A tryptophan sits in the helical part of this site, which also takes in two arginines and a stretch of small residues such as threonine and glycine. The target is a YcfA family protein from Bryobacterales, possibly just one domain of it, and the binder is a 120-residue nanobody.

Target sequence: MAIQIKVRDLVTFLTGHGWQLKNTEGGHHHYVHPAKPGKVTLVGERGDDIGGFLLNSILRQAGLTLKEFRAWLNR

Starting nanobody: QVQLQESGGGLVQPGGSLRLSCAASGSSVIIPIMGWYRQAPGKQREQVATITLFGVTFYADSVKGRFTISRDNAKNTVYLQMNSLKPEDTAVYYCNARWLNDDFPLDDSWGQGTQVTVSS

Every structure here is a model, and every effect on binding comes from a calculation rather than an experiment. Numbering runs sequentially along each chain, with no antibody scheme, and all swaps are in the nanobody.

At the start, I30 and P32 in CDR1 rest against target T12, W72 and T15. CDR2 (T52, L53, F54 and V56) covers target F13, G16, H17, G18 and W72. In CDR3, L100 lies against target V11 and R46, and its backbone hydrogen bonds to R8.

D103N, in CDR3, is evaluated for its effect on binding, and the predicted call is favorable. The aspartate has no consistent contact with the target, while the asparagine's backbone hydrogen bonds to target R46. Since the bond comes from the main chain, removing the charge probably helps by letting the loop settle differently. D103N is carried forward.

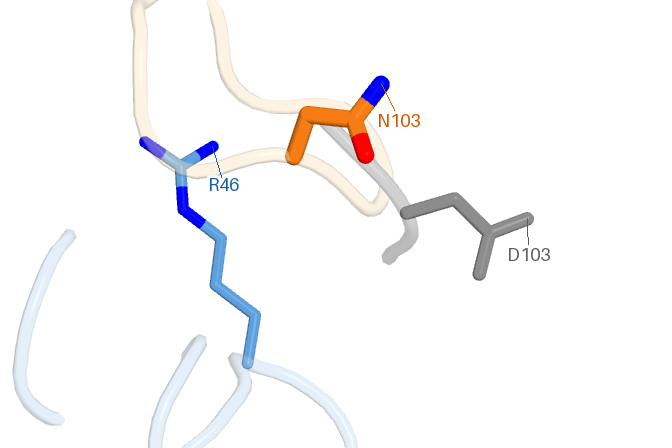
D103N near target R46, with the old side chain in gray, the new one in orange and target residues in blue. Throughout, dashed lines are the polar contacts of just the one model drawn; the text goes by what most predictions agree on, which may be fewer bonds.

Next comes L106F, also in CDR3, and the predicted verdict is a loss. The leucine only grazes target T15, whereas the ring reaches V11, T15 and L21. Meanwhile binder I30 loses target T12, and binder P32 and I33 lose T15. In this setting the ring seems to gain its contacts at CDR1's expense, and L106 stays.

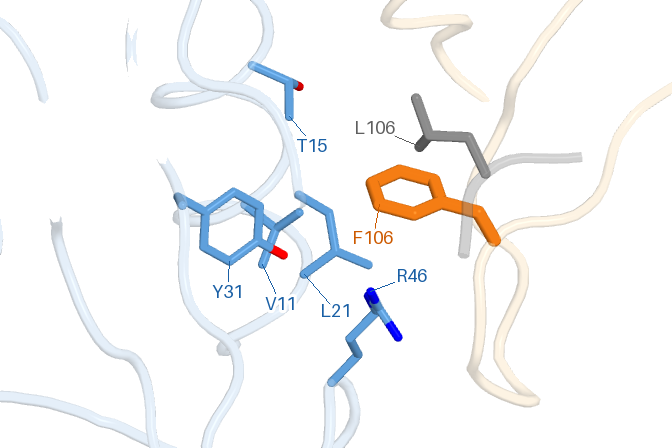
L106F with target V11, T15, L21, Y31 and R46.

Relative to the best design so far, F54H/D102Y is predicted to make the interaction far weaker. The model cannot place this candidate reliably. Before the swaps, F54 lies against target F13, G16, H17 and W72, and D102 in CDR3 forms a salt bridge with target R8. Histidine is more polar than phenylalanine and tyrosine lacks the negative charge, so either could be responsible.

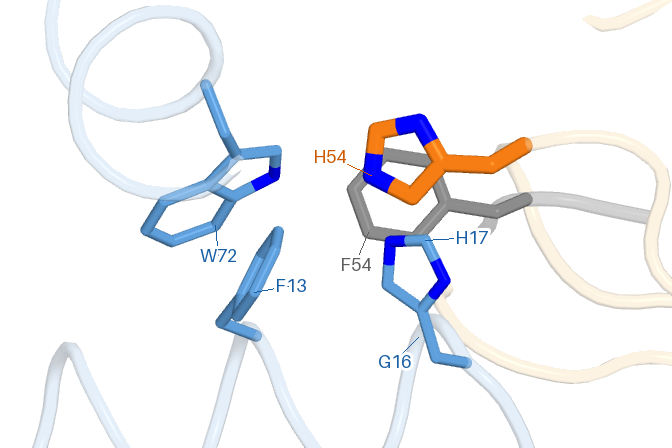
F54H with target F13, G16, H17 and W72.

For T52H/L100F, the computed call is strongly unfavorable, again without a trustworthy pose. T52 had been touching target G16 and hydrogen bonding to its backbone, while L100 sat against target V11, T12 and R46. Both swaps put rings into close quarters, so crowding is plausible, though I can't assign it to one position.

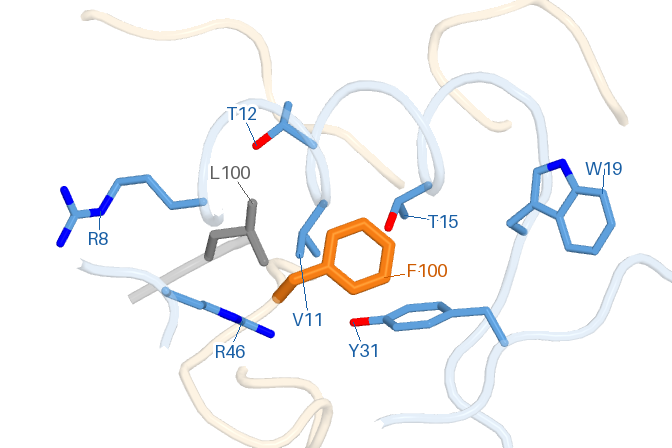
L100F laid onto the earlier design's pose, with target R8, V11, T12, T15 and R46.

G55A/D102T gets a predicted verdict of a loss. G55 in CDR2 brushes target G16, and alanine makes no lasting contact. Threonine at 102 gives up the salt bridge to target R8 and only skims R46. Binder L100 also loses target V11, and binder N103 and F104 lose R46. The missing charge may loosen CDR3, but the glycine swap could contribute too.

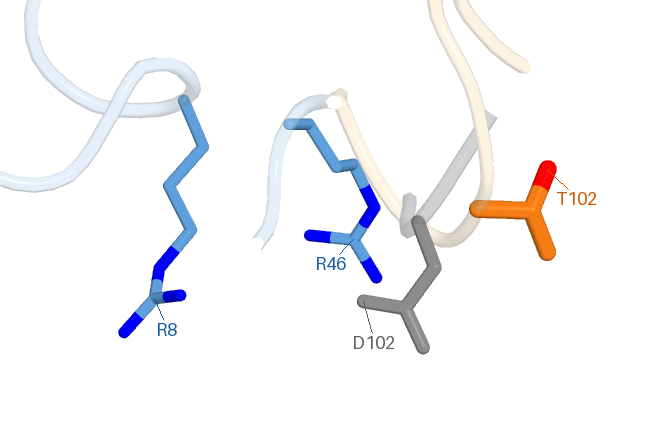
D102T with target R8 and R46.

Against the best design so far, I33W/P105R makes the modelled interaction weaker. In CDR1, the tryptophan leans on target Q20 instead of T15, where isoleucine sat. In CDR3, proline's light touch on target L21 and R46 disappears with arginine. Binder L100 picks up target L21 and binder D102 pairs with R46, but L100 and N103 lose R46, and V56 loses target G18. The interface appears to shift, and either swap could be the cause.

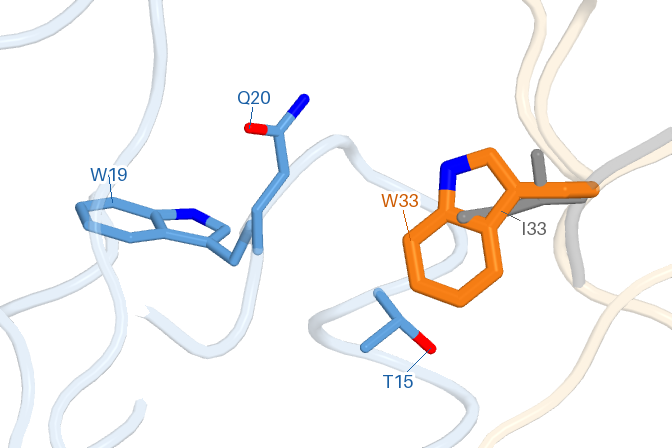
I33W with target T15, W19 and Q20.

The predicted call on N101L, in CDR3, is unfavorable. Both residues hydrogen bond to target R46 through their backbone, so the local contacts explain little. Binder D102 gains a salt bridge with R46, but I30 comes off target T12 and W72, and P32 comes off T15. The cost seems to fall on CDR1.

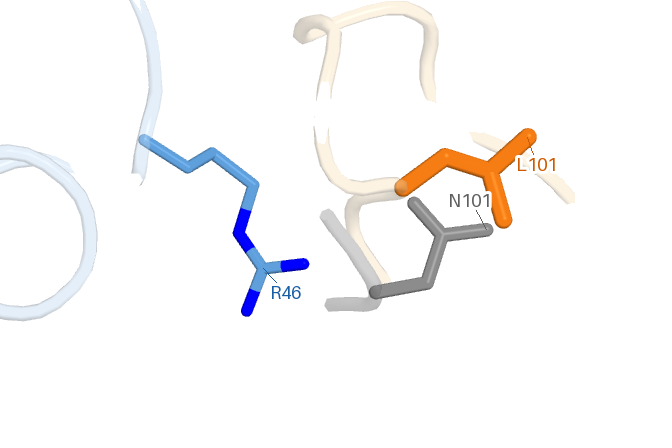
N101L beside target R46.

I33F is scored next, and the predicted verdict is a large loss. Isoleucine rests on target T15, while the phenylalanine candidate has no dependable binding position. A flat ring may fit this spot poorly. Bulk alone is an incomplete explanation, since the candidate carrying tryptophan here fell less far.

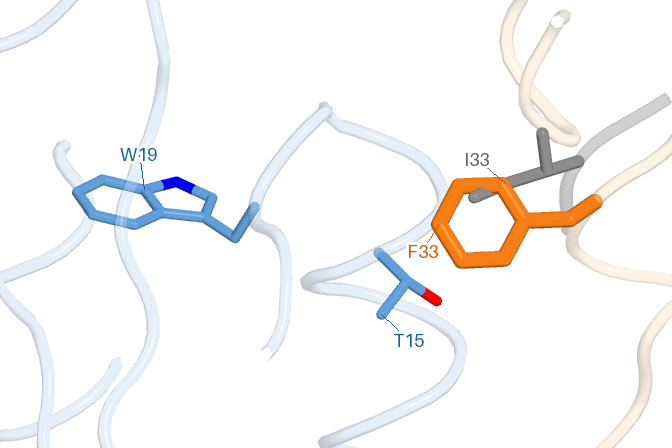
I33F with target T15 and W19.

Compared with the best design so far, F54V is expected to bind far more weakly, and the model fails to settle on a complex. Phenylalanine spans target F13, G16, H17 and W72, and makes a main-chain hydrogen bond with G16. Valine is still hydrophobic, but probably too short to cover that largely aromatic patch.

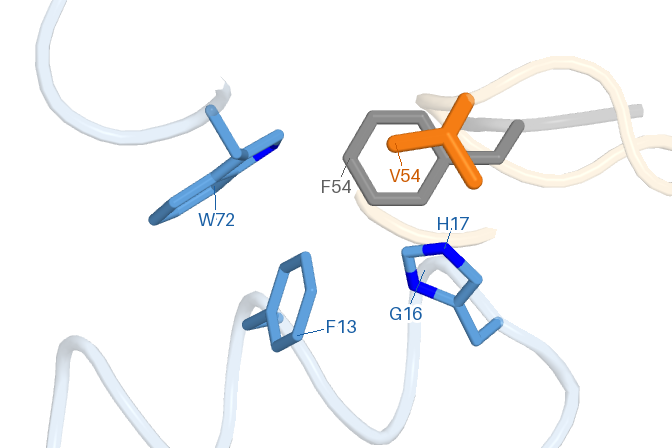
F54V with target F13, G16, H17 and W72.

On evaluation, L100V draws a favorable prediction. Valine keeps leucine's contacts with target V11, T12 and R46 and also sits against R8. Binder P32 gains target T12, although F104 loses V11. My reading is that the shorter side chain lets the nanobody sit more snugly against the helix. L100V joins D103N in the best design so far.

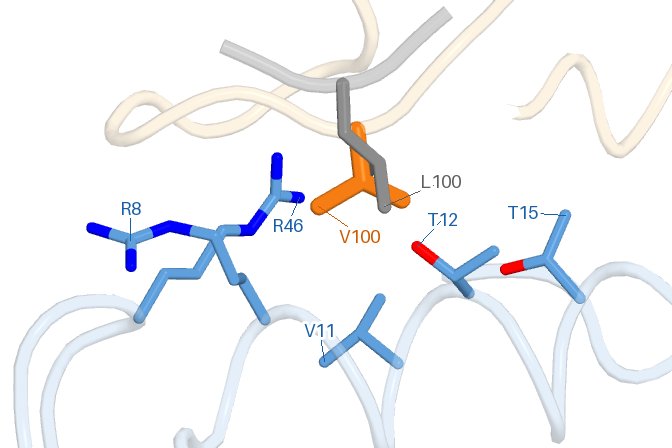
L100V with target R8, V11, T12, T15 and R46.

For N101T/L106F, the computed verdict is a gain. Threonine keeps the backbone hydrogen bond to target R46, and binder P105 adds one of its own, while V100 loses target T12. F106 just brushes R46, where leucine grazed both T15 and R46. Unlike in the earlier L106F candidate, the ring does not settle onto the helix and CDR1 keeps its contacts. That could reflect T101, V100 or both, so neither new swap gets sole credit. Both are carried forward.

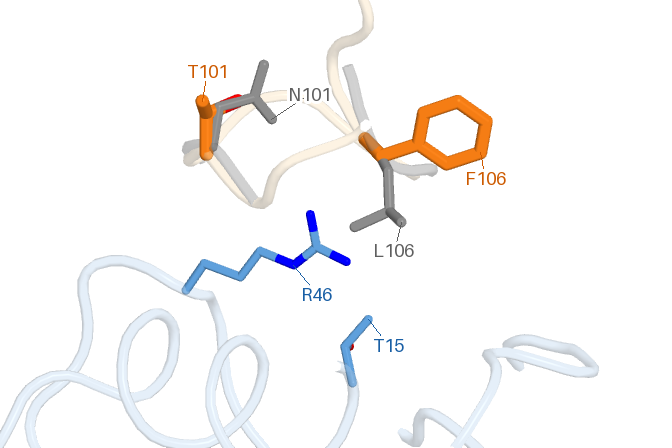
N101T/L106F with target T15 and R46.

Relative to this new best design, V100L makes the predicted interaction far weaker. Leucine retains target R8, V11 and R46 and adds T12, and binder V56 gains H17. However, binder I30 loses T12, and P32 loses both T12 and T15. The longer side chain apparently pushes CDR1 off the helix, which fits the earlier gain from shortening it.

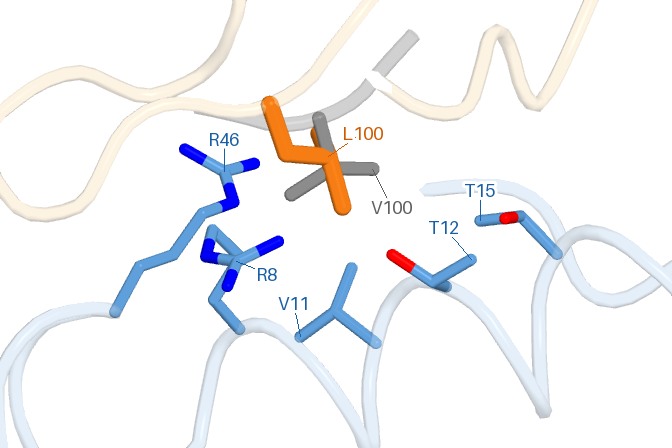
V100L with target R8, V11, T12, T15 and R46.

The computed call for P32Q/I33F is strongly unfavorable, and no convincing pose emerges. Proline had been lying against target T12 and T15, with isoleucine beside it on T15. I33F did similar damage alone in an earlier design, so this pair says little about the glutamine.

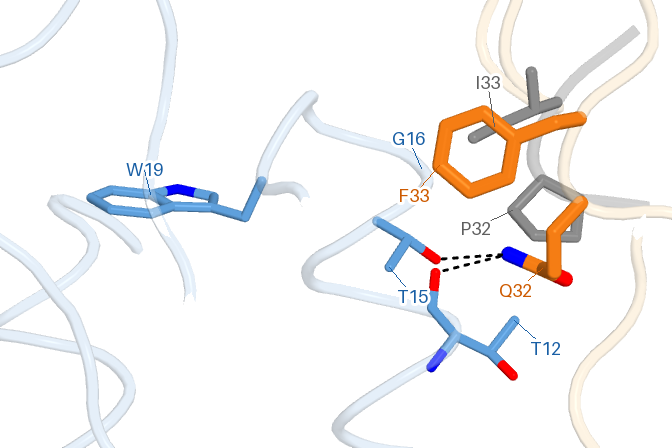
P32Q/I33F with target T12, T15, G16 and W19.

Scoring P32Q/V100L gives a predicted verdict of a large loss. Glutamine touches target T12 and hydrogen bonds to it but gives up T15, while leucine contacts the same residues as valine. Binder T52, V56 and F106 gain target T15, H17 and L21, respectively. In exchange, binder I30, I33 and L53 lose target T12, T15 and W72. V100L is costly by itself, and the new hydrogen bond does not rescue it.

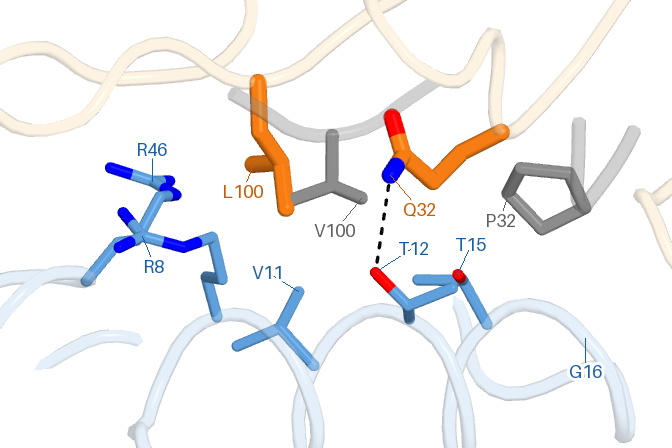
P32Q/V100L with target R8, V11, T12, T15, G16 and R46.

Next to the best design so far, F54I is predicted to bind far more weakly. The model finds no reliable arrangement to replace the ring's contacts with target F13, G16, H17 and W72. Isoleucine is larger than valine yet also fares badly, suggesting that this patch wants a flat aromatic face as well as hydrophobicity.

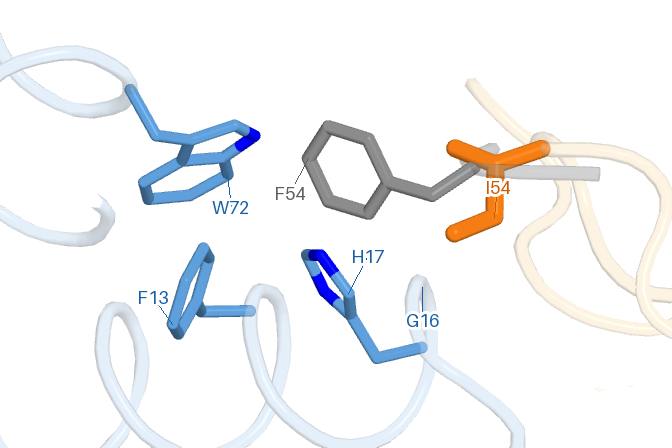
F54I with target F13, G16, H17 and W72.

I33F is evaluated on the current design, and the predicted call is strongly unfavorable. This time there is a pose, in which the ring touches target T15 just as isoleucine does, and binder V56 gains target H17. These contacts don't account for the drop, but it agrees with the earlier I33F result.

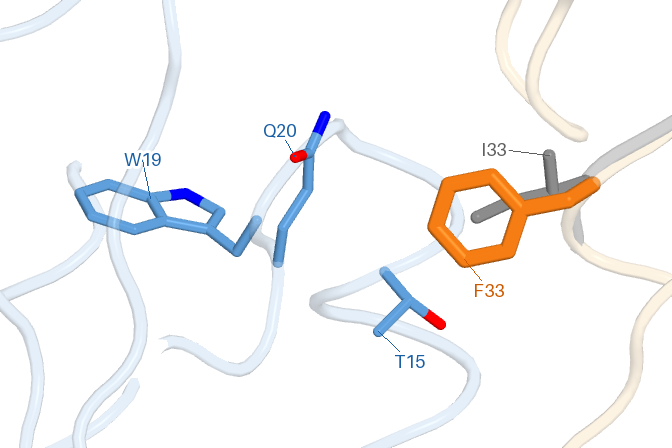
I33F with target T15, W19 and Q20.

For P32Q alone, the modelled verdict is a large loss. Glutamine trades proline's close fit against target T12 and T15 for a hydrogen bond to T15. Binder V56 gains target H17, but I30 loses T12 and I33 loses T15. Proline restricts the backbone, so it probably holds its CDR1 neighbors in place as well as making its own contacts.

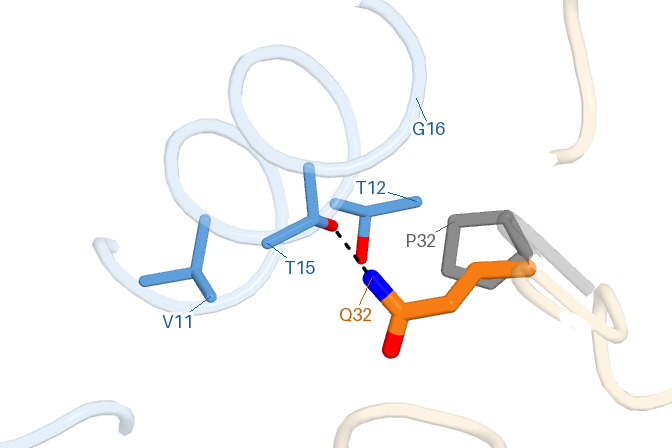
P32Q with target V11, T12, T15 and G16.

Relative to the best design so far, I33F/V100L makes the expected interaction far weaker, and its placement is uncertain. It replaces the isoleucine on target T15 and the valine on R8, V11 and R46. Each swap is already a large predicted loss separately, and neither compensates for the other.

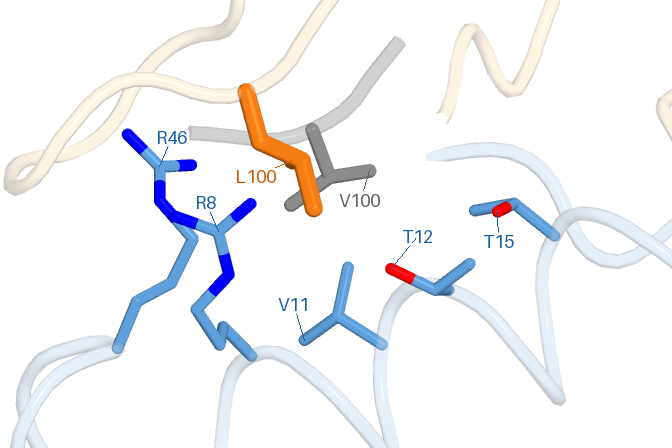
V100L with target R8, V11, T12, T15 and R46.

The best design overall carries L100V/N101T/D103N/L106F, all in CDR3. It is predicted to bind far better than the starting nanobody, and its modelled interface is a confident one.

Final sequence: QVQLQESGGGLVQPGGSLRLSCAASGSSVIIPIMGWYRQAPGKQREQVATITLFGVTFYADSVKGRFTISRDNAKNTVYLQMNSLKPEDTAVYYCNARWVTDNFPFDDSWGQGTQVTVSS

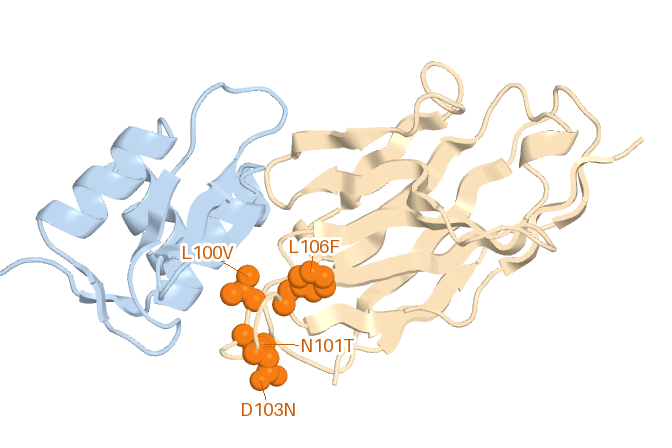
The whole final complex, with the target in pale blue, the binder in pale orange and the side chains that differ from the start as orange spheres.

So what does this target want? The predictions favor phenylalanine at binder position 54, across target F13, G16, H17 and W72, flanked by T52 bonding to the G16 backbone and L53 resting on W72. Along target T12 and T15, they favor the compact, nonpolar CDR1 trio of I30, P32 and I33. At binder position 100, facing target R8, V11 and R46, they prefer valine to leucine.

The two target arginines are met in different ways. R8 pairs with the negative charge of binder D102, although that position is only ever changed alongside another. R46 hydrogen bonds to the backbone of binder T101, N103 and P105, with F104 lying against it and against target L21 and H29. Loop shape therefore seems to matter most there, with neutral polar side chains favored at 101 and 103 and phenylalanine at 106 acceptable only in context.

The predictions argue against branched aliphatic residues at 54, aromatic rings at 33, glutamine at 32, and leucine at 100 or 101. More generally, they disfavor swaps that add a local contact while pulling CDR1 away from the target's helix.